# Mutating a nanobody against a Verrucomicrobiota phosphohistidine phosphatase

The starting design was a 125-residue nanobody that laid its CDR3 along a strand of the target, a phosphohistidine phosphatase from Verrucomicrobiota, while its framework and other loops faced the neighbouring helix. All structures and binding outcomes here were computed, and none was tested by experiment.

Target sequence: MTRRLIVMRHAESSWDSSMGSDHERTLNERGRKDAPRVGAALVQKGWIPELVLSSDAQRTSETFAGLSESFPGKVEARFLSSFYLAGPRAAEEEVVHLEGTVSCVLLLGHNPGWESLVEALSGEKVVMKPATAALLTLELDDWQGAMQAGKWKLEDVICPRET

Starting nanobody: EVQLVESGGGVVQPGGSLRLSCAASGFTSNNYISYWYRQAAGIERELIAYIGLDGTINYVDSVKGRFTISRDNSENTMYLQMNSLRAEDTGLYYCARRELIPLGPGRVLLTYIHWGQGTLVTVSS

A model of the two together, with the target as the first chain:
């Protein structure tokens, strides 16, 4: 079965709007514009997630809201404290428990851990600017083997900016 | 049955103002994302503004400072106040809505997007 994994860094955020912690930082104007653009690009390419596993930070939550606006079907989102400023191990611990009916999952998180995650999955080094999404495939029957089955193929990278 | 109905469109001169309304019925949640889109003839539908689940308001650059999105949950109605209208604002304006349904701690389901029928705004001399 072809499994699709979208590894996405949250959209651009601002320090100016926060009166609280890093966890509460919001998107800036560019980030609010870029998130819907990436969502539309995913739909156009036929990469529509059934499930989003996201950090529980405000900026990832806001990225999800914009990102998902154009998704044609229902989508479940899980906001995980374990993904906040996390890396490949946190992603692995969630992905290996996914049910076999799930074919396309988006992982929404933070750098540098998410750049490390793309490299761990694919062997490719990808610079992930804000709102960058790496599109990965693997022939995999059971998600429990996601990190042990073989290399994920990096099919595409969506970057709303070429900078 | 869920339904969104836009109203308030019409013909207006450049520099004028219009207020669009979007009446929602059949929805059972106050936890939703609210959108305004527009579509000019021959181009794809463009998101112009939205209100997120936490009330965060977002605009695209072309309407920022001229348009104001708001909602009134007690009347189940969303609004778009459009000021300083320009010829390039001409188009069919859609409201849209997606409900967020809690499934458990930290887990939500974002439903199918629901579209209104659209209301025509024409900005011409």
């Amino acid at each position: 079965m072809t499994r699709r994994l979208i590894v996405m860094r949250h959209a651009e955020s601002s320090w100016d709007s926060s009166m609280g912690s890093d966890h509460e930082r919001t998107l800036n104007e560019r980030g609010r514009k870029d998130a819907p653009r990436v969502g539309a690009a995913l739909v156009q390419k036929g990469w529509i997630p059934e499930l989003v596993l996201s950090s529980d930070a405000q900026r990832t939550s806001e990225t999800f809201a914009g990102l998902s606006e154009s998704f044609p079907g229902k989508v479940e989102a899980r906001f995980l404290s374990s993904f906040y400023l996390a890396g490949p191990r946190a992603a692995e611990e969630e992905v290996v428990h996914l049910e076999g009916t799930v074919s396309c999952v988006l992982l929404l998180g933070h750098n540098p851990g998410w750049e490390s995650l793309v490299e761990a999955l694919s062997g490719e080094k990808v610079v992930m600017k804000p709102a960058t999404a790496a599109l990965l495939t693997l022939e995999l029957d059971d998600w429990q083997g996601a990190m042990q089955a073989g290399k994920w193929k990096l099919e595409d990278v969506i970057c709303p900016r070429e900078t | 049955e869920v339904q969104l109905v836009e109203s308030g469109g019409g013909v207006v001169q450049p520099g004028g103002s219009l207020r669009l309304s979007c009446a929602a019925s059949g929805f059972t949640s106050n936890n939703y994302i609210s959108y305004w889109y527009r579509q000019a003839a021959g181009i794809e539908r463009e998101l112009i503004a939205y209100i997120g689940l936490d009330g965060t308001i977002n605009y695209v650059d072309s309407v920022k400072g001229r348009f104001t999105i708001s909602r009134d949950n007690s009347e189940n109605t969303m609004y778009l106040q459009m000021n300083s209208l320009r010829a390039e604002d001409t188009g069919l304006y859609y409201c849209a809505r997606r409900e967020l349904i809690p499934l458990g701690p930290g887990r939500v389901l974002l439903t199918y997007i629901h579209w209104g029928q659209g209301t025509l705004v024409t900005v011409s001399s």

Numbering is sequential along each chain, not an antibody scheme. Binder G106, V108 and L110 made backbone hydrogen bonds with target F79, A77 and V75, respectively, and binder R107 formed a salt bridge with target E76. Binder R98 reached the target backbone where the helix ended, and binder Y35, Y37 and L47 gathered around target E69.

## L110I

Replacing CDR3 leucine 110 with isoleucine was predicted to weaken binding. The leucine had rested against target F64 and V75. The candidate could not be placed reliably, so its contacts offered no explanation.

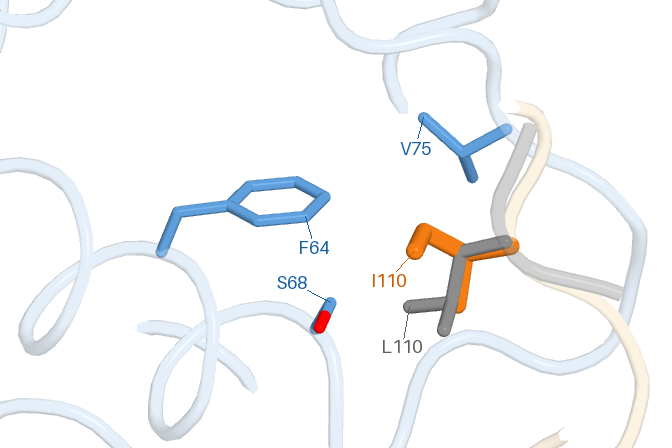
L110I beside target F64, S68 and V75, with the old side chain gray, the new one orange and target residues blue. Throughout, dashed lines are the polar contacts of just the one model drawn; the text follows the consensus of the predictions, so the two can differ.

## V108K and I113K

Two lysines in CDR3 were predicted to weaken binding greatly. V108 had packed against target A77, while I113 only grazed target E69. No dependable pose emerged. Burying a charge at 108 may have been costly, but the mutations were not separated.

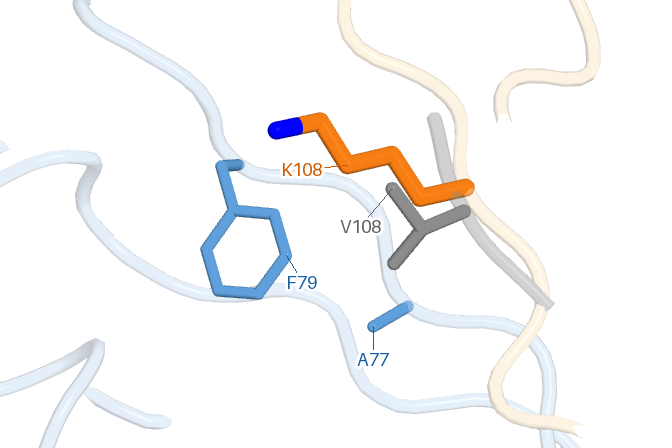
V108K with target A77 and F79.

## I113R

With arginine at CDR3 position 113, the nanobody was predicted to bind more tightly, and it became the current lead. Where isoleucine had hardly reached target E69, arginine hydrogen-bonded to the backbone of target E69 and F71. Carbonyls exposed at a helix end probably suited this long, positive donor. Binder L53 also gained packing against target A65.

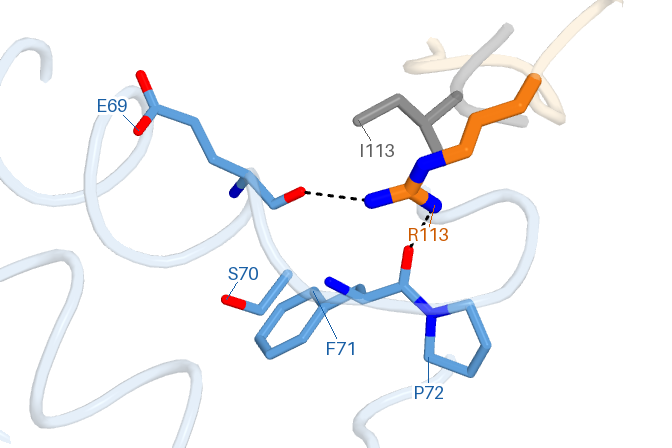
I113R with target E69, S70, F71 and P72.

## L110I alongside R113

Made in the current lead, L110I was predicted to weaken binding. Isoleucine kept the backbone bond to target V75, but exchanged packing on target S68 and V75 for F64. Its earlier branching may have fitted less well in this setting.

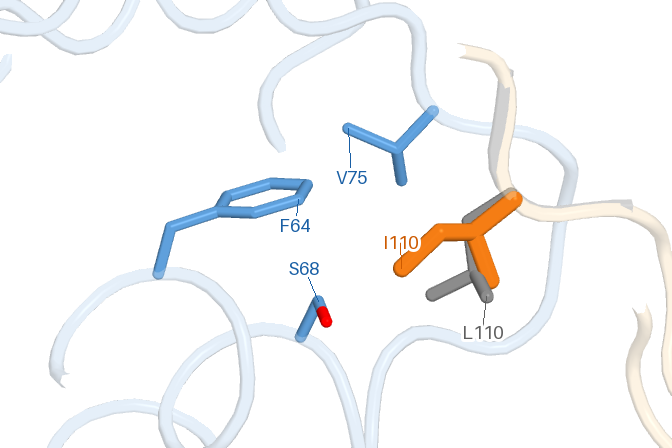
L110I with target F64, S68 and V75.

## Y35K

The candidate with Y35K in CDR1 was predicted to bind more weakly. A hydrogen bond to the backbone of target E69 gave way to a salt bridge with its side chain. Binder Y37 gained a bond to that glutamate, but binder Y50 lost hold of it, L53 left target A65, and binder D61 approached the like-charged target E29. The salt bridge apparently did not repay the rearrangement.

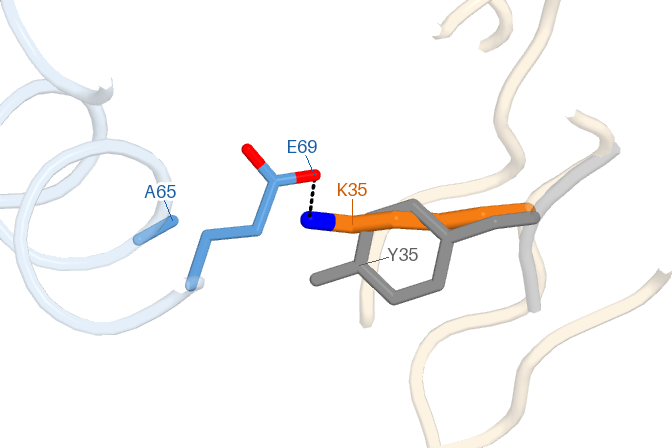
Y35K with target A65 and E69, the old binder laid onto the new pose.

## L110Y and T111S

This CDR3 pair left predicted binding about the same and was not kept. Tyrosine retained the leucine's contacts and added target F64, while serine, like threonine, only skimmed the target near K74. Binder L53 lost its packing on target A65, possibly offsetting any gain.

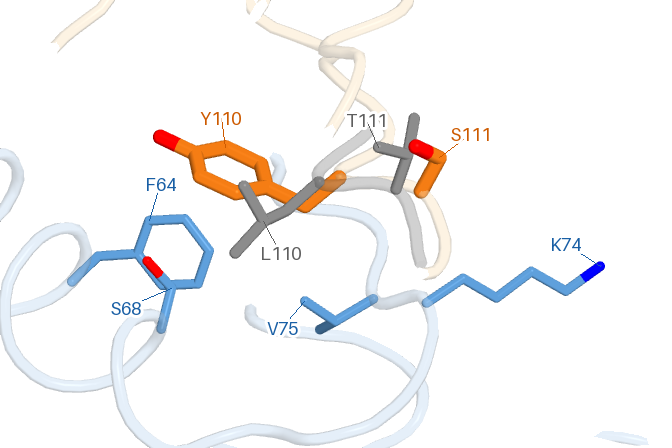
L110Y and T111S with target F64, S68, K74 and V75.

## G106E

Glutamate at CDR3 position 106 was predicted to weaken binding. The backbone bond to target F79 survived, so the contacts did not explain the loss. The added negative charge was one possible cause.

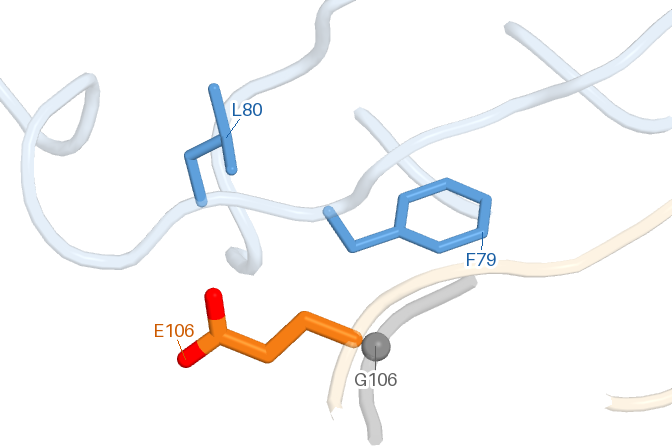
G106E with target F79 and L80.

## R98Y and V108M

Together, these CDR3 mutations were predicted to weaken binding sharply. R98 had hydrogen-bonded to the backbone of target S68, E69, F71 and G73, and V108 had lain against target A77 and F79. Tyrosine could hardly reproduce the arginine's network, but the pose was uncertain and methionine may have contributed.

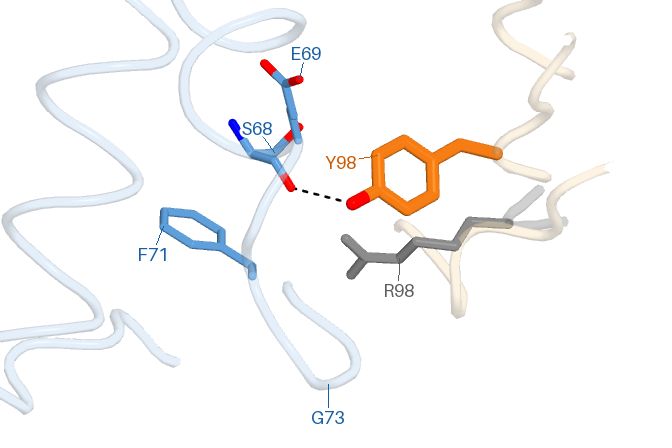
R98Y with target S68, E69, F71 and G73.

## R98T

With R98T alone, the nanobody was predicted to bind far more weakly. Threonine made no lasting contact with the target, and binder Y50 also lost its hydrogen bond to target E69. This pointed to arginine as an anchor, with the reach and the donors to cap the target helix.

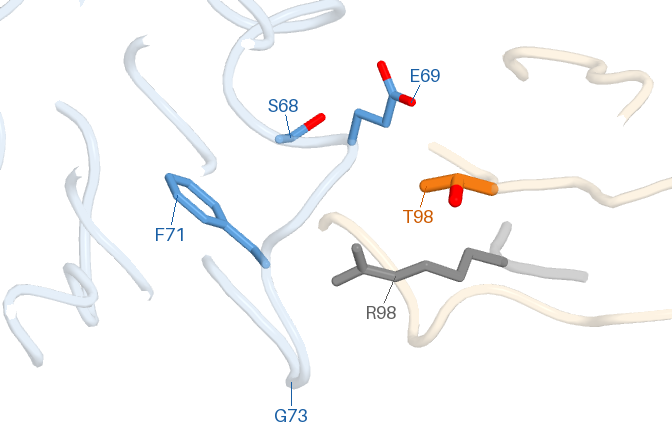
R98T with target S68, E69, F71 and G73.

## L109S and Y112W

This CDR3 candidate was predicted to bind more weakly. L109 had packed against target K74 and E76, which serine merely brushed, while tryptophan covered target G73 and K74 as tyrosine had. The lost leucine packing seemed the likelier cause, though neither mutation was tried alone.

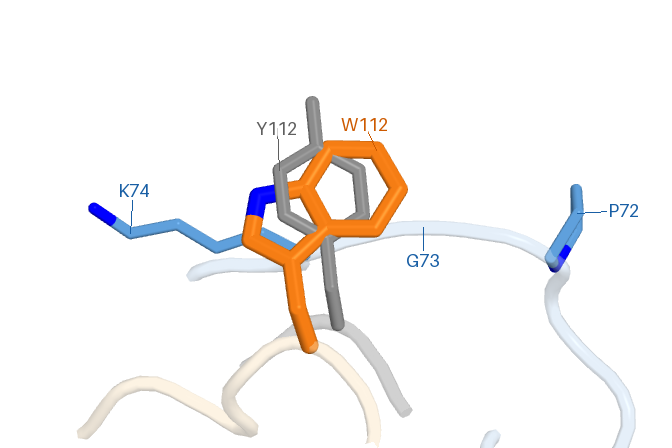
Y112W with target P72, G73 and K74.

## D54Y

D54Y in CDR2 was predicted to strengthen binding and joined R113 in the current lead. Aspartate had only a glancing contact with target R32, whereas tyrosine settled against E62 and A65 on the target helix. Either that packing or the removal of a negative charge near E62 could have helped.

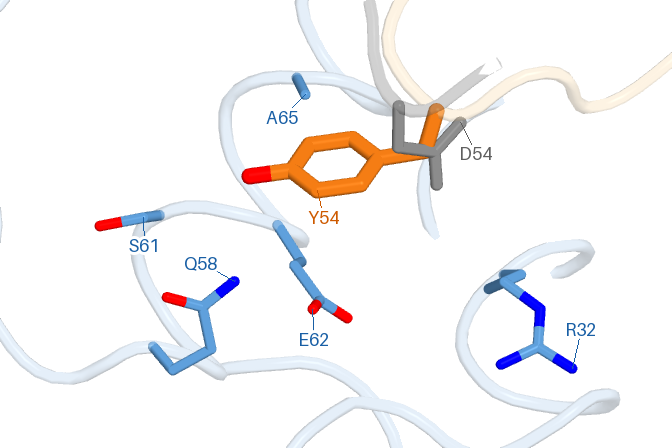
D54Y with target R32, Q58, S61, E62 and A65.

## Y54N

Asparagine at the same position made little difference to predicted binding, and tyrosine stayed. It touched target E62, A65, G66 and E69 only lightly. Since the ring proved dispensable, the earlier gain probably owed more to removing aspartate from an acidic neighbourhood.

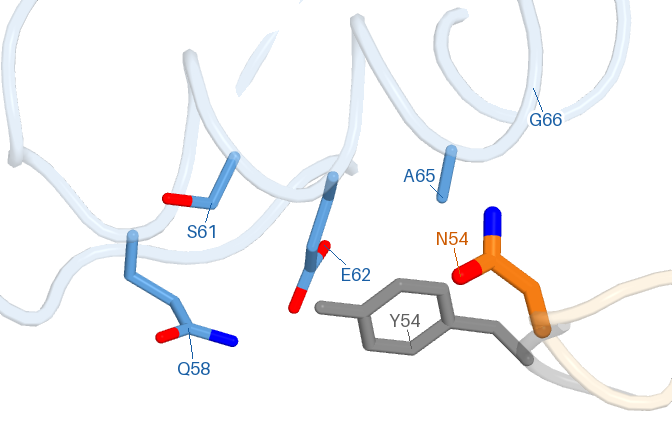
Y54N with target Q58, S61, E62, A65 and G66.

## Y50I and L110I

Combining Y50I in CDR2 with L110I in CDR3 was predicted to strengthen binding, and both entered the current lead. I50 still packed against target E69 but gave up the tyrosine's hydrogen bond. I110 again traded packing on target S68 and V75 for F64, and binder R98 regained a bond to the backbone of target E69. L110I alone had twice fared worse, so the benefit may have come from Y50I or from the combination, now in the presence of Y54.

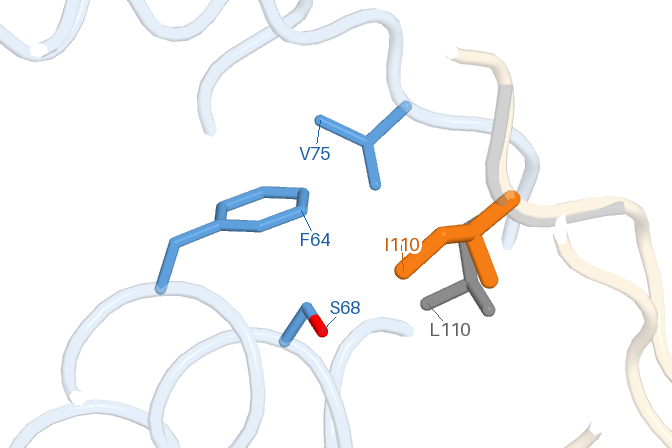
L110I with target F64, S68 and V75.

## L103V and G106D

The candidate carrying this CDR3 pair was predicted to bind much more weakly. The shorter valine lost the leucine's contact with target E76, aspartate kept the backbone bond to target F79, and binder R98 lost its bond to target E69. The result echoed G106E, although the blame could not be divided.

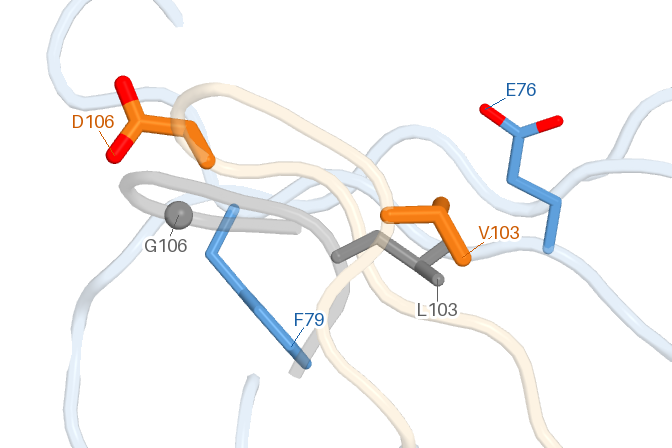
G106D and L103V with target E76 and F79.

## V108I

Predicted binding was essentially unchanged by V108I in CDR3, so valine remained. Isoleucine preserved the contacts with target A77 and F79 and reached F64, while binder I110 gained packing on target V75. There seemed to be room for the extra carbon but no reward for it.

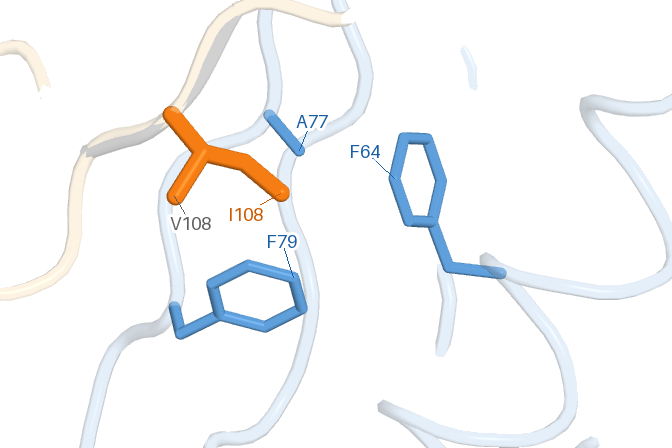
V108I with target F64, A77 and F79.

## Y112P

Proline at CDR3 position 112 was predicted to bind about as well as tyrosine and was not adopted. It kept packing on target K74 but not G73, and binder R98 lost its bond to target E69. An aromatic ring appeared unnecessary here.

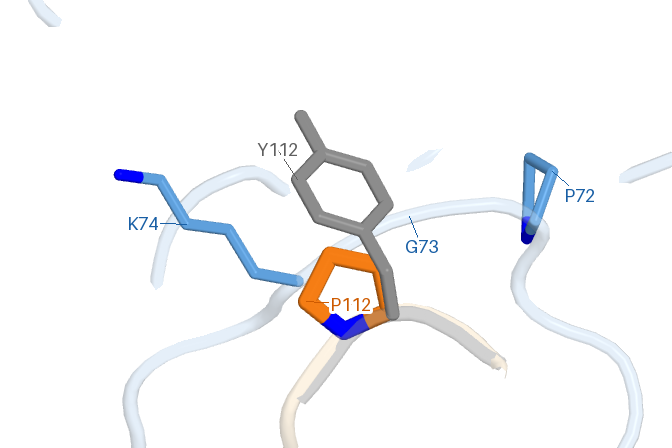
Y112P with target P72, G73 and K74.

## G106V

G106V in CDR3 had no clear effect on predicted binding, and glycine was retained. The backbone bond to target F79 persisted, though binder L103 slipped off target E76. Tolerance of valine suggested that the trouble with acidic residues here was charge more than bulk.

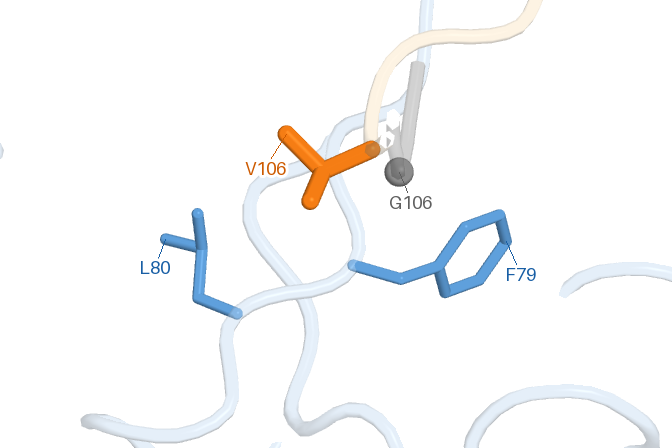
G106V with target F79 and L80.

## The final design: Y50I, D54Y, L110I and I113R

The best design carried these four mutations. It was predicted to bind far more tightly than the starting nanobody, with a confidently modelled interface.

Final nanobody: EVQLVESGGGVVQPGGSLRLSCAASGFTSNNYISYWYRQAAGIERELIAIIGLYGTINYVDSVKGRFTISRDNSENTMYLQMNSLRAEDTGLYYCARRELIPLGPGRVLITYRHWGQGTLVTVSS

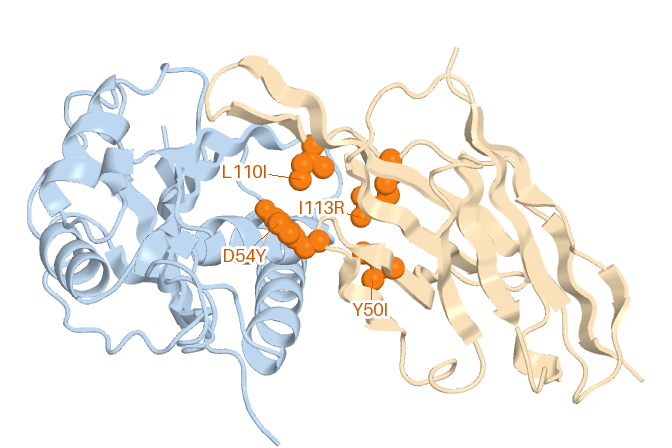
The final complex, with the target pale blue, the binder pale orange and side chains differing from the start as orange spheres.

## What this target wants from a binder

The predictions favored a CDR3 paired, backbone to backbone, with target F79, A77 and V75 through binder positions 106, 108 and 110. That stretch did best with glycine or valine at 106, valine or isoleucine at 108, and hydrophobic side chains at 109 and 110, the choice at 110 depending on the rest of the binder. At the end of the target helix, they favored arginines at binder 98 and 113, donating hydrogen bonds to exposed backbone. Along the helix, they favored a neutral residue at binder 54, and I50 when accompanied by I110.

The predictions argued against replacing binder R98, placing acids at 54 or 106, and swapping Y35 for lysine. Lysine or methionine at 108 and shorter side chains at 103 or 109 were also suspect, though each was seen only alongside another mutation.